A tryptophan sits in a loop of the target, a UpxY family transcription antiterminator from Bacteroidota, at a site rich in lysine and arginine. The binder is a helical miniprotein of 77 residues.

Target sequence: MGEVMDSAKWYAVYTKPRNEKKVYTRLVEKGIETFLPLQKRLKHWSDRKKWVEEPLFRSYIFVRVEPKQYYDVLNTMGVVRYVTFEGKAVAIPDKQIEQIKQLLVQDIEIEAVEGYIEPGTKVVVRFGSLQGVEGEMVEHSGKKKVVIRIEHISHSLLVTLPAEYVVVKR

Starting binder: DRFLELFRRFAGYDILFELEELRRFVRAGEFSREELDEFFRDLEEDLIEEFGGEVSEEEIRDFVEELRDFFQRLRDQ

Predicted structure:
């Protein structure tokens, strides 16, 4: 018997609205490695504050599957489809998934934006727990932010960092 | 109109984006009656948790019921 190589790859999966957490639970119960990026947001009401966890990318969830598991994902209630290019599911680099996870464990302002963002100056984070993260410096809503583009979904993450933490990438 | 007042108050909870996405699915025939009931039950629970100190639970239920009725009619078209 030959060695079975790890052929599992990460894919983005589109879900019905407000079904992200339900789909996460259903996929995990099927033994499918699943990542639902959740963002903690501090909401301010009158005289109170509350932390709320919301999907970072509404209607998207990430799964790591081998070809044998392809239809198990599609047969899960609340799943609409894989994100595809020309009819074929497109793998997301493991590095990108790890980068998203790295960003989400930080106590920093992150905004997910759908659509095109003009290219900015290529930068790398020099200091702090995000050291080594690469992106593009842009001005958005009157503030300088680091853009991290998410491959194969039309979303980018806008990260607010102190300007001194970031340097131009050569 | 009380409904519109509540709608504007809840706008900061990102309700507009969720309802616009829901509208797309409902028009495409991709949201069952059971899925709509679940969606609005979850929305009602979230609104009560977030706004229950500012808006009575009855008012929140009435607001959500109006939304539910709208989307049920949209689905039935």
């Amino acid at each position: 018997m030959g060695e079975v190589m790890d052929s599992a790859k990460w894919y983005a999966v589109y879900t019905k609205p407000r079904n992200e957490k339900k789909v996460y639970t259903r996929l995990v119960e099927k033994g499918i490695e699943t990542f639902l990026p959740l963002q903690k947001r501090l909401k301010h009401w009158s005289d109170r504050k509350k932390w709320v966890e919301e999907p970072l990318f509404r209607s998207y969830i990430f799964v790591r599957v081998e070809p044998k598991q392809y239809y198990d994902v599609l047969n899960t209630m609340g799943v609409v489809r894989y994100v595809t290019f020309e009819g074929k599911a497109v793998a997301i680099p493991d590095k990108q998934i790890e980068q998203i996870k790295q960003l989400l464990v930080q106590d920093i302002e992150i905004e997910a934006v759908e659509g095109y963002i003009e290219p900015g100056t290529k930068v790398v984070v020099r200091f702090g727990s995000l050291q080594g993260v690469e992106g593009e410096m842009v001005e958005h809503s009157g503030k300088k932010k680091v853009v991290i583009r998410i491959e194969h979904i039309s979303h980018s993450l806008l990260v607010t960092l102190p300007a001194e933490y970031v340097v131009v990438k050569r | 109109d009380r409904f519109l007042e509540l709608f504007r108050r809840f706008a900061g909870y990102d309700i507009l984006f969720e309802l616009e996405e829901l509208r797309r699915f409902v028009r495409a025939g991709e949201f069952s009656r059971e899925e709509l009931d679940e969606f609005f039950r979850d929305l009602e629970e979230d609104l009560i948790e977030e706004f229950g100190g500012e808006v009575s639970e009855e008012e929140i239920r009435d607001f959500v019921e109006e939304l539910r009725d709208f989307f049920q009619r949209l689905r039935d078209q």

Every structure here is modeled, and every verdict on binding is a prediction drawn from those models, not a measurement. Each design is compared with the reference, the best binder so far, which is initially the starting sequence.

## Design 1: Glu18Tyr, Glu21Leu, Phe39Asp

With Glu18Tyr, Glu21Leu and Phe39Asp, the binder ranks worse. In the reference, Glu18 forms a salt bridge with target Arg18, Glu21 hydrogen-bonds to target Tyr14, and Phe39 rests against target Pro17 and Arg18. The variant cannot be placed reliably, so losing any of these interactions could be responsible.

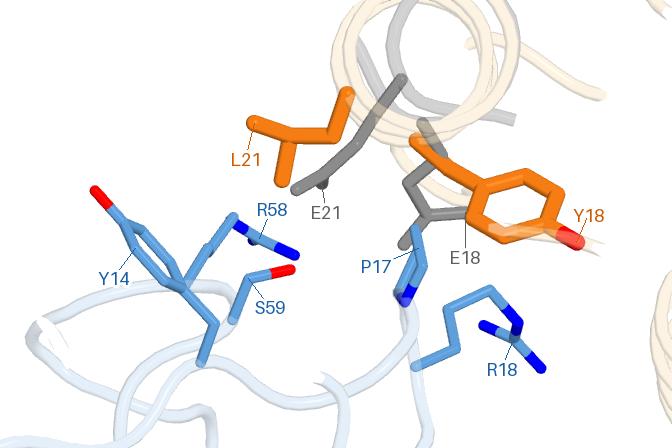
Glu21Leu and Glu18Tyr, with old side chains in gray, new ones in orange, and target residues including Tyr14, Pro17 and Arg18 in blue. Only one of the repeated predictions is pictured each time, with dashes for its possible hydrogen bonds; only those that persist from model to model count as bonds in the text.

## Design 2: Arg24Met, Glu49Gln, Glu54Val

Arg24Met, Glu49Gln and Glu54Val leave the ranking about the same. Gln49 gives up a salt bridge to target Lys50, which therefore seems dispensable. The other two positions have little or no target contact before or after.

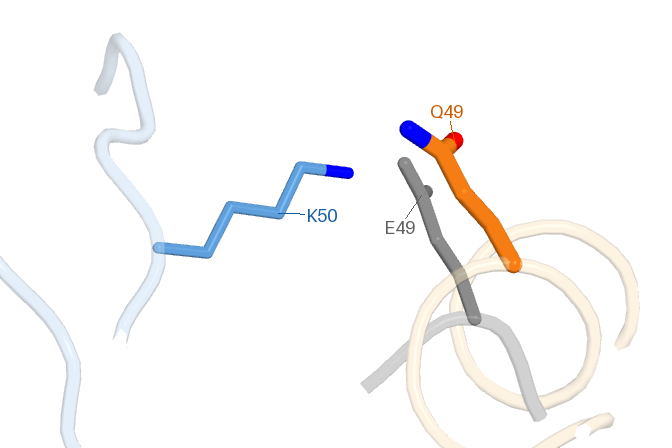
Glu49Gln beside target Lys50.

## Design 3: Phe39Arg, Glu50Arg

The predicted effect of Phe39Arg with Glu50Arg is negative. These remove the ring lying on target Pro17 and Arg18 and the carboxylate hydrogen-bonded to target Trp45. No dependable model of the complex emerges, but added positive charge plausibly suits this basic surface poorly.

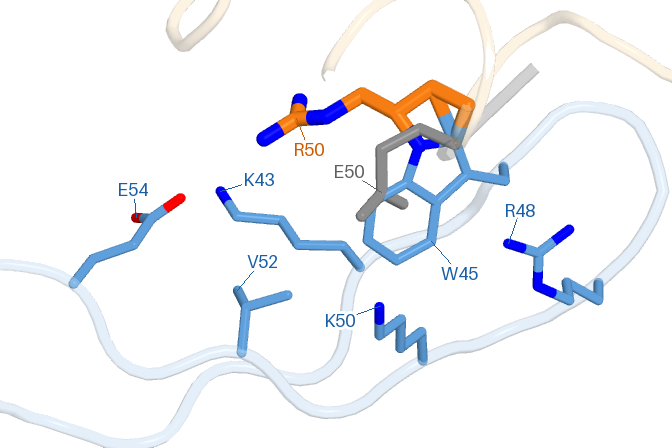
Glu50Arg with nearby target residues, including Lys43, Trp45, Arg48 and Lys50.

## Design 4: Phe17Tyr

Phe17Tyr is computed to be roughly neutral. Either ring lies against target Arg58, and the added hydroxyl finds no steady partner.

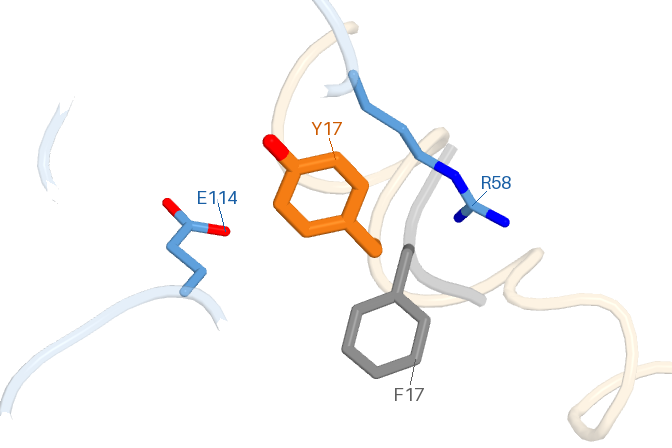
Phe17Tyr beside target Arg58 and Glu114.

## Design 5: Glu21Gln, Glu35Leu

Combining Glu21Gln and Glu35Leu is computed to be unfavorable. Leucine cannot keep the salt bridge from Glu35 to target Lys16, whereas glutamine could in principle still hydrogen-bond to target Tyr14. This casts suspicion on Leu35, although the variant's placement is uncertain and neither replacement is tested alone.

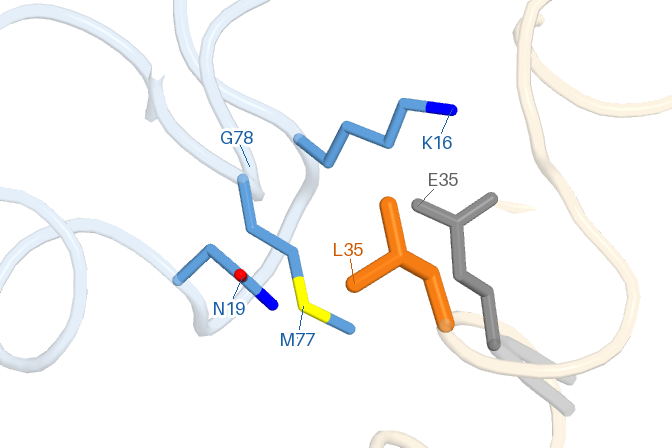
Glu35Leu near target Lys16 and Asn19.

## Design 6: Asp14Glu, Glu50Arg

Asp14Glu with Glu50Arg ranks about level with the reference. Glu14 trades a salt bridge with target Arg58 for one with Lys43, and approaches the like-charged target Glu54. Arg50 loses the hydrogen bond to target Trp45 but still leans on it, and gains backbone hydrogen bonding with target Ser46 while nearing the positive Lys43.

Gains and losses may cancel. Since Arg50 is tolerated here, Phe39Arg becomes the likelier problem in design 3.

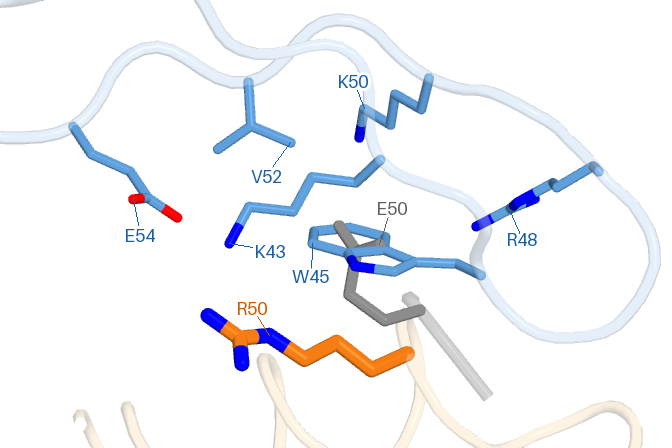
Glu50Arg among target residues including Lys43, Trp45 and Arg48.

## Design 7: Glu18Ala, Arg24Trp, Phe51Trp

The design carrying Glu18Ala, Arg24Trp and Phe51Trp ranks worse. Of the replaced residues, only Glu18 has a steady target contact, its pairing with Arg18. Losing that salt bridge would also fit design 1, but without a trustworthy pose the bulky tryptophans cannot be ruled out.

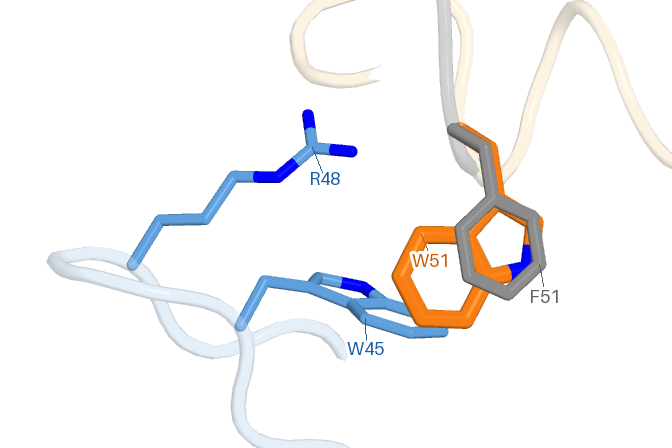
Phe51Trp near target Trp45 and Arg48, with the variant superimposed on the reference pose.

## Design 8: Phe25Leu, Phe31Met

Phe25Leu and Phe31Met together rank better. Leu25 keeps contact with target Lys16, Pro17 and Val80 but leaves Tyr14, while Met31 keeps target Lys16 and leaves Pro17. The contacts alone do not explain the gain, though flexible aliphatic chains may fit this patch more comfortably than rigid rings. Both replacements enter the new reference.

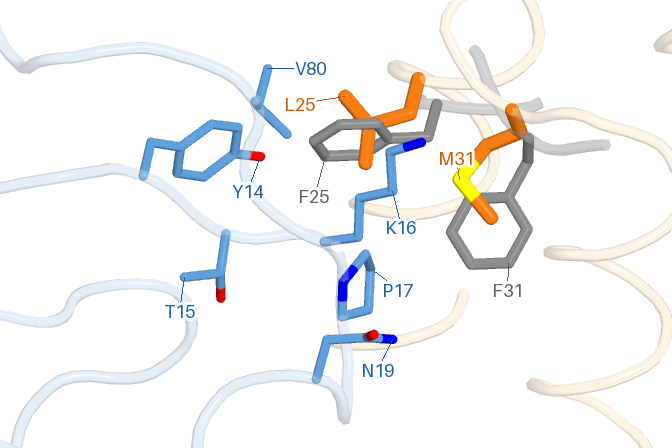
Phe25Leu and Phe31Met near target Tyr14, Lys16, Pro17 and Val80.

## Design 9: Asp42Glu

The predicted effect of Asp42Glu is positive, and it is carried forward. Both acids form a salt bridge with target Lys22. The extra methylene of glutamate probably lets the charges meet with better geometry.

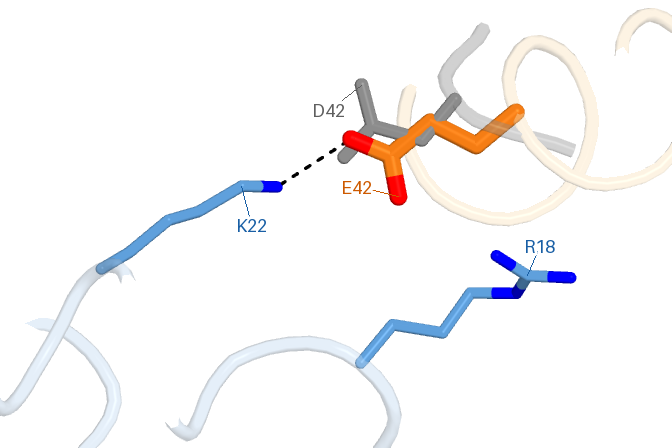
Asp42Glu beside target Arg18 and Lys22.

## Design 10: Tyr13Gly, Glu21Val, Ala28Glu

Tyr13Gly, Glu21Val and Ala28Glu are computed to be favorable, and all join the reference. Val21 exchanges a hydrogen bond to target Tyr14 for nonpolar contact with Tyr14 and Pro17, and binder Leu22 now meets that proline too. Glu28 adds a salt bridge to target Arg81, while position 13 stays out of steady contact. The gain could come from the hydrophobic packing, the new charge pair or both.

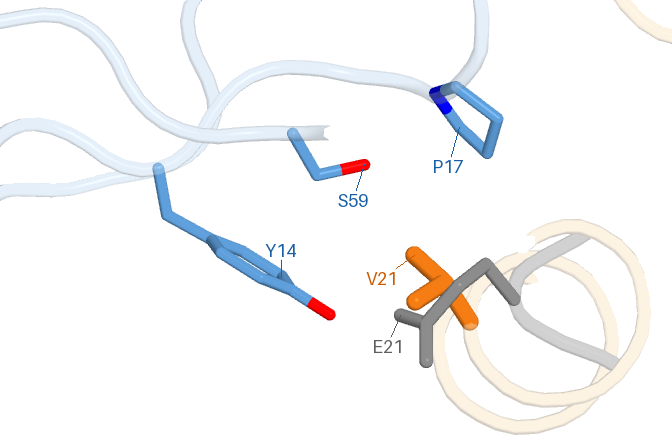
Glu21Val with target Tyr14, Pro17 and Ser59.

## Design 11: Leu22Ile, Glu38Asp

Leu22Ile with Glu38Asp ranks worse and is set aside. Ile22 still touches target Pro17, as binder Glu18 now does, but Asp38 loses the salt bridge to target Lys22. The shorter acid probably lacks the reach, although the branching of isoleucine may also matter.

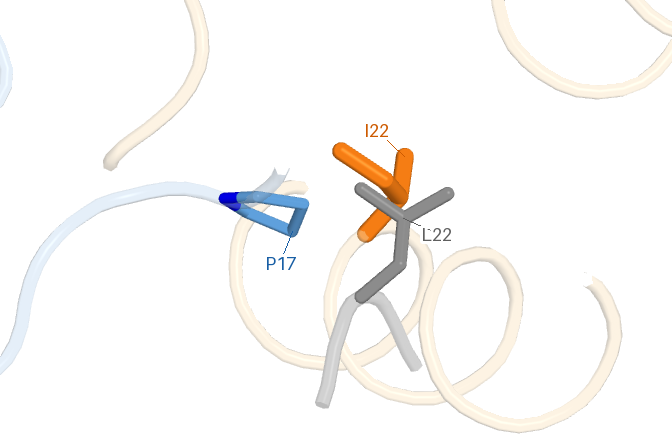
Leu22Ile beside target Pro17.

## Design 12: Gly12Asp, Phe17Tyr, Glu30Ile

Gly12Asp, Phe17Tyr and Glu30Ile have a positive predicted effect and are retained. Tyr17 stays against target Arg58 and Glu114 and adds a hydrogen bond to the Arg58 backbone. Ile30 gives up a backbone hydrogen bond to target Lys16 and only grazes Lys16, Val80 and Arg81. Asp12 has no steady partner. Phe17Tyr alone is neutral in design 4, so either its surroundings now matter or the other replacements contribute.

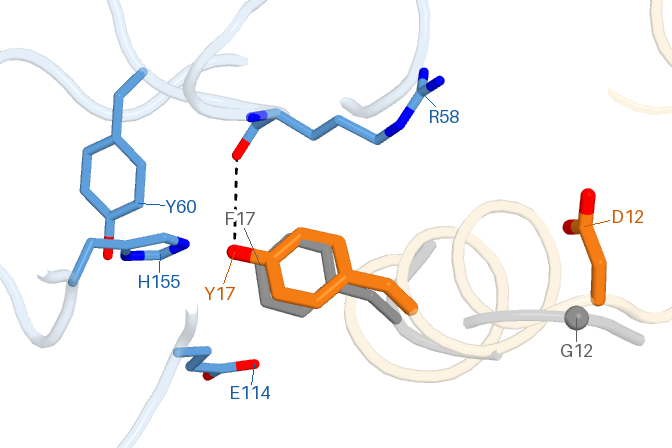
Phe17Tyr and Gly12Asp with target Arg58, Tyr60, Glu114 and His155.

## Design 13: Ala11Ile, Glu20Arg

After Ala11Ile and Glu20Arg, the binder ranks better and becomes the reference. Neither position contacts the target steadily, before or after. However, binder Phe10 gains a backbone hydrogen bond to target Trp45, and binder Asp12 settles against that tryptophan and pairs with target Lys43. Binder Glu49 loses its own Trp45 contact. The benefit appears indirect, perhaps through a shift in the loop holding Ile11.

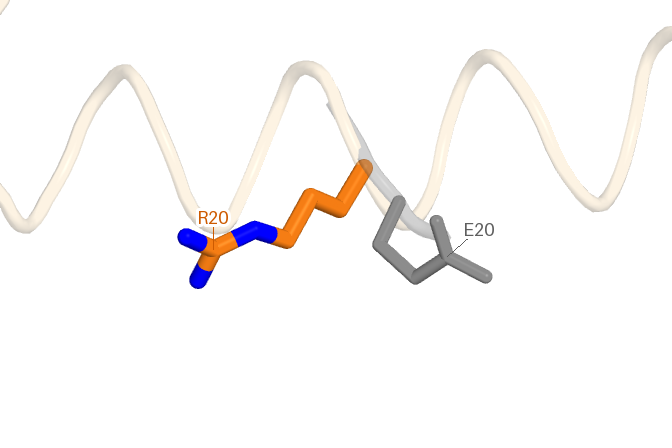
Glu20Arg, with no target residue near enough to draw.

## Design 14: Glu35Asp, Ser56Pro, Glu57Asp

Glu35Asp, Ser56Pro and Glu57Asp make little predicted difference, so the reference stands. Asp35 preserves the salt bridge to target Lys16, although binder Leu25 loses contact with that lysine. The other replacements lie outside the interface. Position 35 seems to accept an acid of either length.

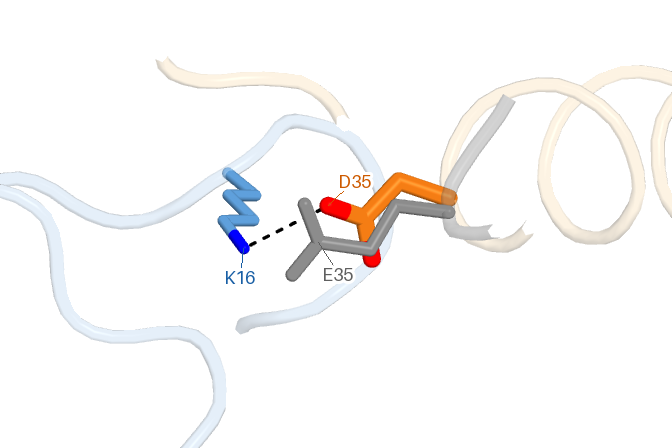
Glu35Asp beside target Lys16.

## Design 15: Met31Asp

Met31Asp is computed to be strongly unfavorable. Methionine lies against target Lys16, whereas aspartate scarcely reaches it. Elsewhere, binder Asp14 loses its salt bridge to target Lys43, and binder Val21 and Asp46 lose their packing against target Tyr14 and Trp45, respectively. New contacts, from binder Glu18 to target Pro17 and binder Glu54 to target Arg48, evidently do not compensate.

An acid beside a lysine looks attractive, but much of a lysine side chain is hydrocarbon. A short, charged group probably disrupts the nonpolar packing here and unsettles the wider interface.

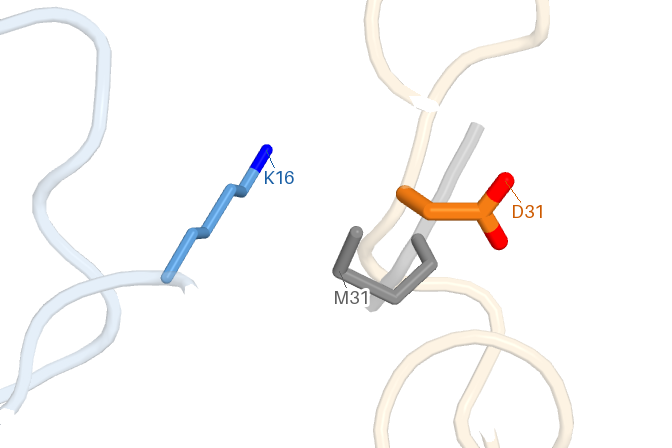
Met31Asp beside target Lys16.

## What the target wants from a binder

The best binder is design 13, which ranks far better than the start and has a confidently predicted interface. It carries Ala11Ile, Gly12Asp, Tyr13Gly, Phe17Tyr, Glu20Arg, Glu21Val, Phe25Leu, Ala28Glu, Glu30Ile, Phe31Met and Asp42Glu.

Final binder: DRFLELFRRFIDGDILYELRVLRRLVREGIMSREELDEFFRELEEDLIEEFGGEVSEEEIRDFVEELRDFFQRLRDQ

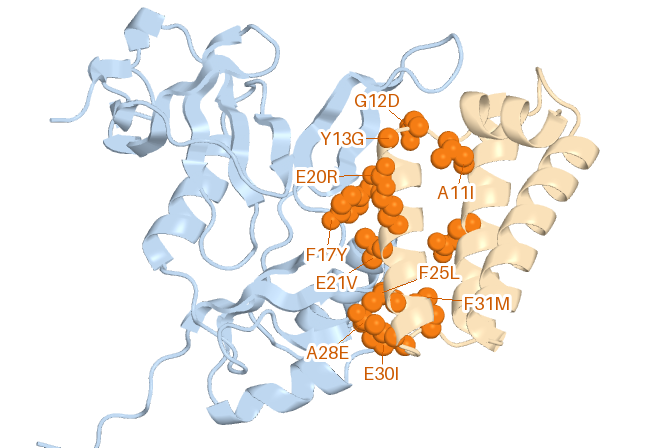
The final complex, with the target in pale blue, the binder in pale orange and side chains that differ from the start as orange spheres.

The predictions favor a nonpolar patch over target Tyr14, Lys16, Pro17 and Val80, built from the binder's aliphatic Val21, Leu22, Leu25 and Met31 and aromatic Phe39. Binder Ile15, Leu47 and Phe51 gather around target Trp45, and the ring of binder Tyr17 covers target Arg58.

Around these patches, they favor acids facing the target's basic residues. Binder Asp12 and Asp14 meet target Lys43, with Asp14 also reaching Arg41 and Arg58. Binder Glu18 and Asp46 pair with target Arg18, Glu28 with target Arg81, Glu35 with target Lys16, and Glu50 with target Arg48 and Lys50. Toward target Lys22, the longer glutamate is preferred at binder position 42 and probably at 38.

The predictions argue most clearly against aspartate at binder position 31. On the weaker evidence of combined replacements, they also discourage putting a charge at 39 or removing the acids at 18 and 35. Even on this positively charged target, the favored binder keeps its packing positions nonpolar and places its acids around them.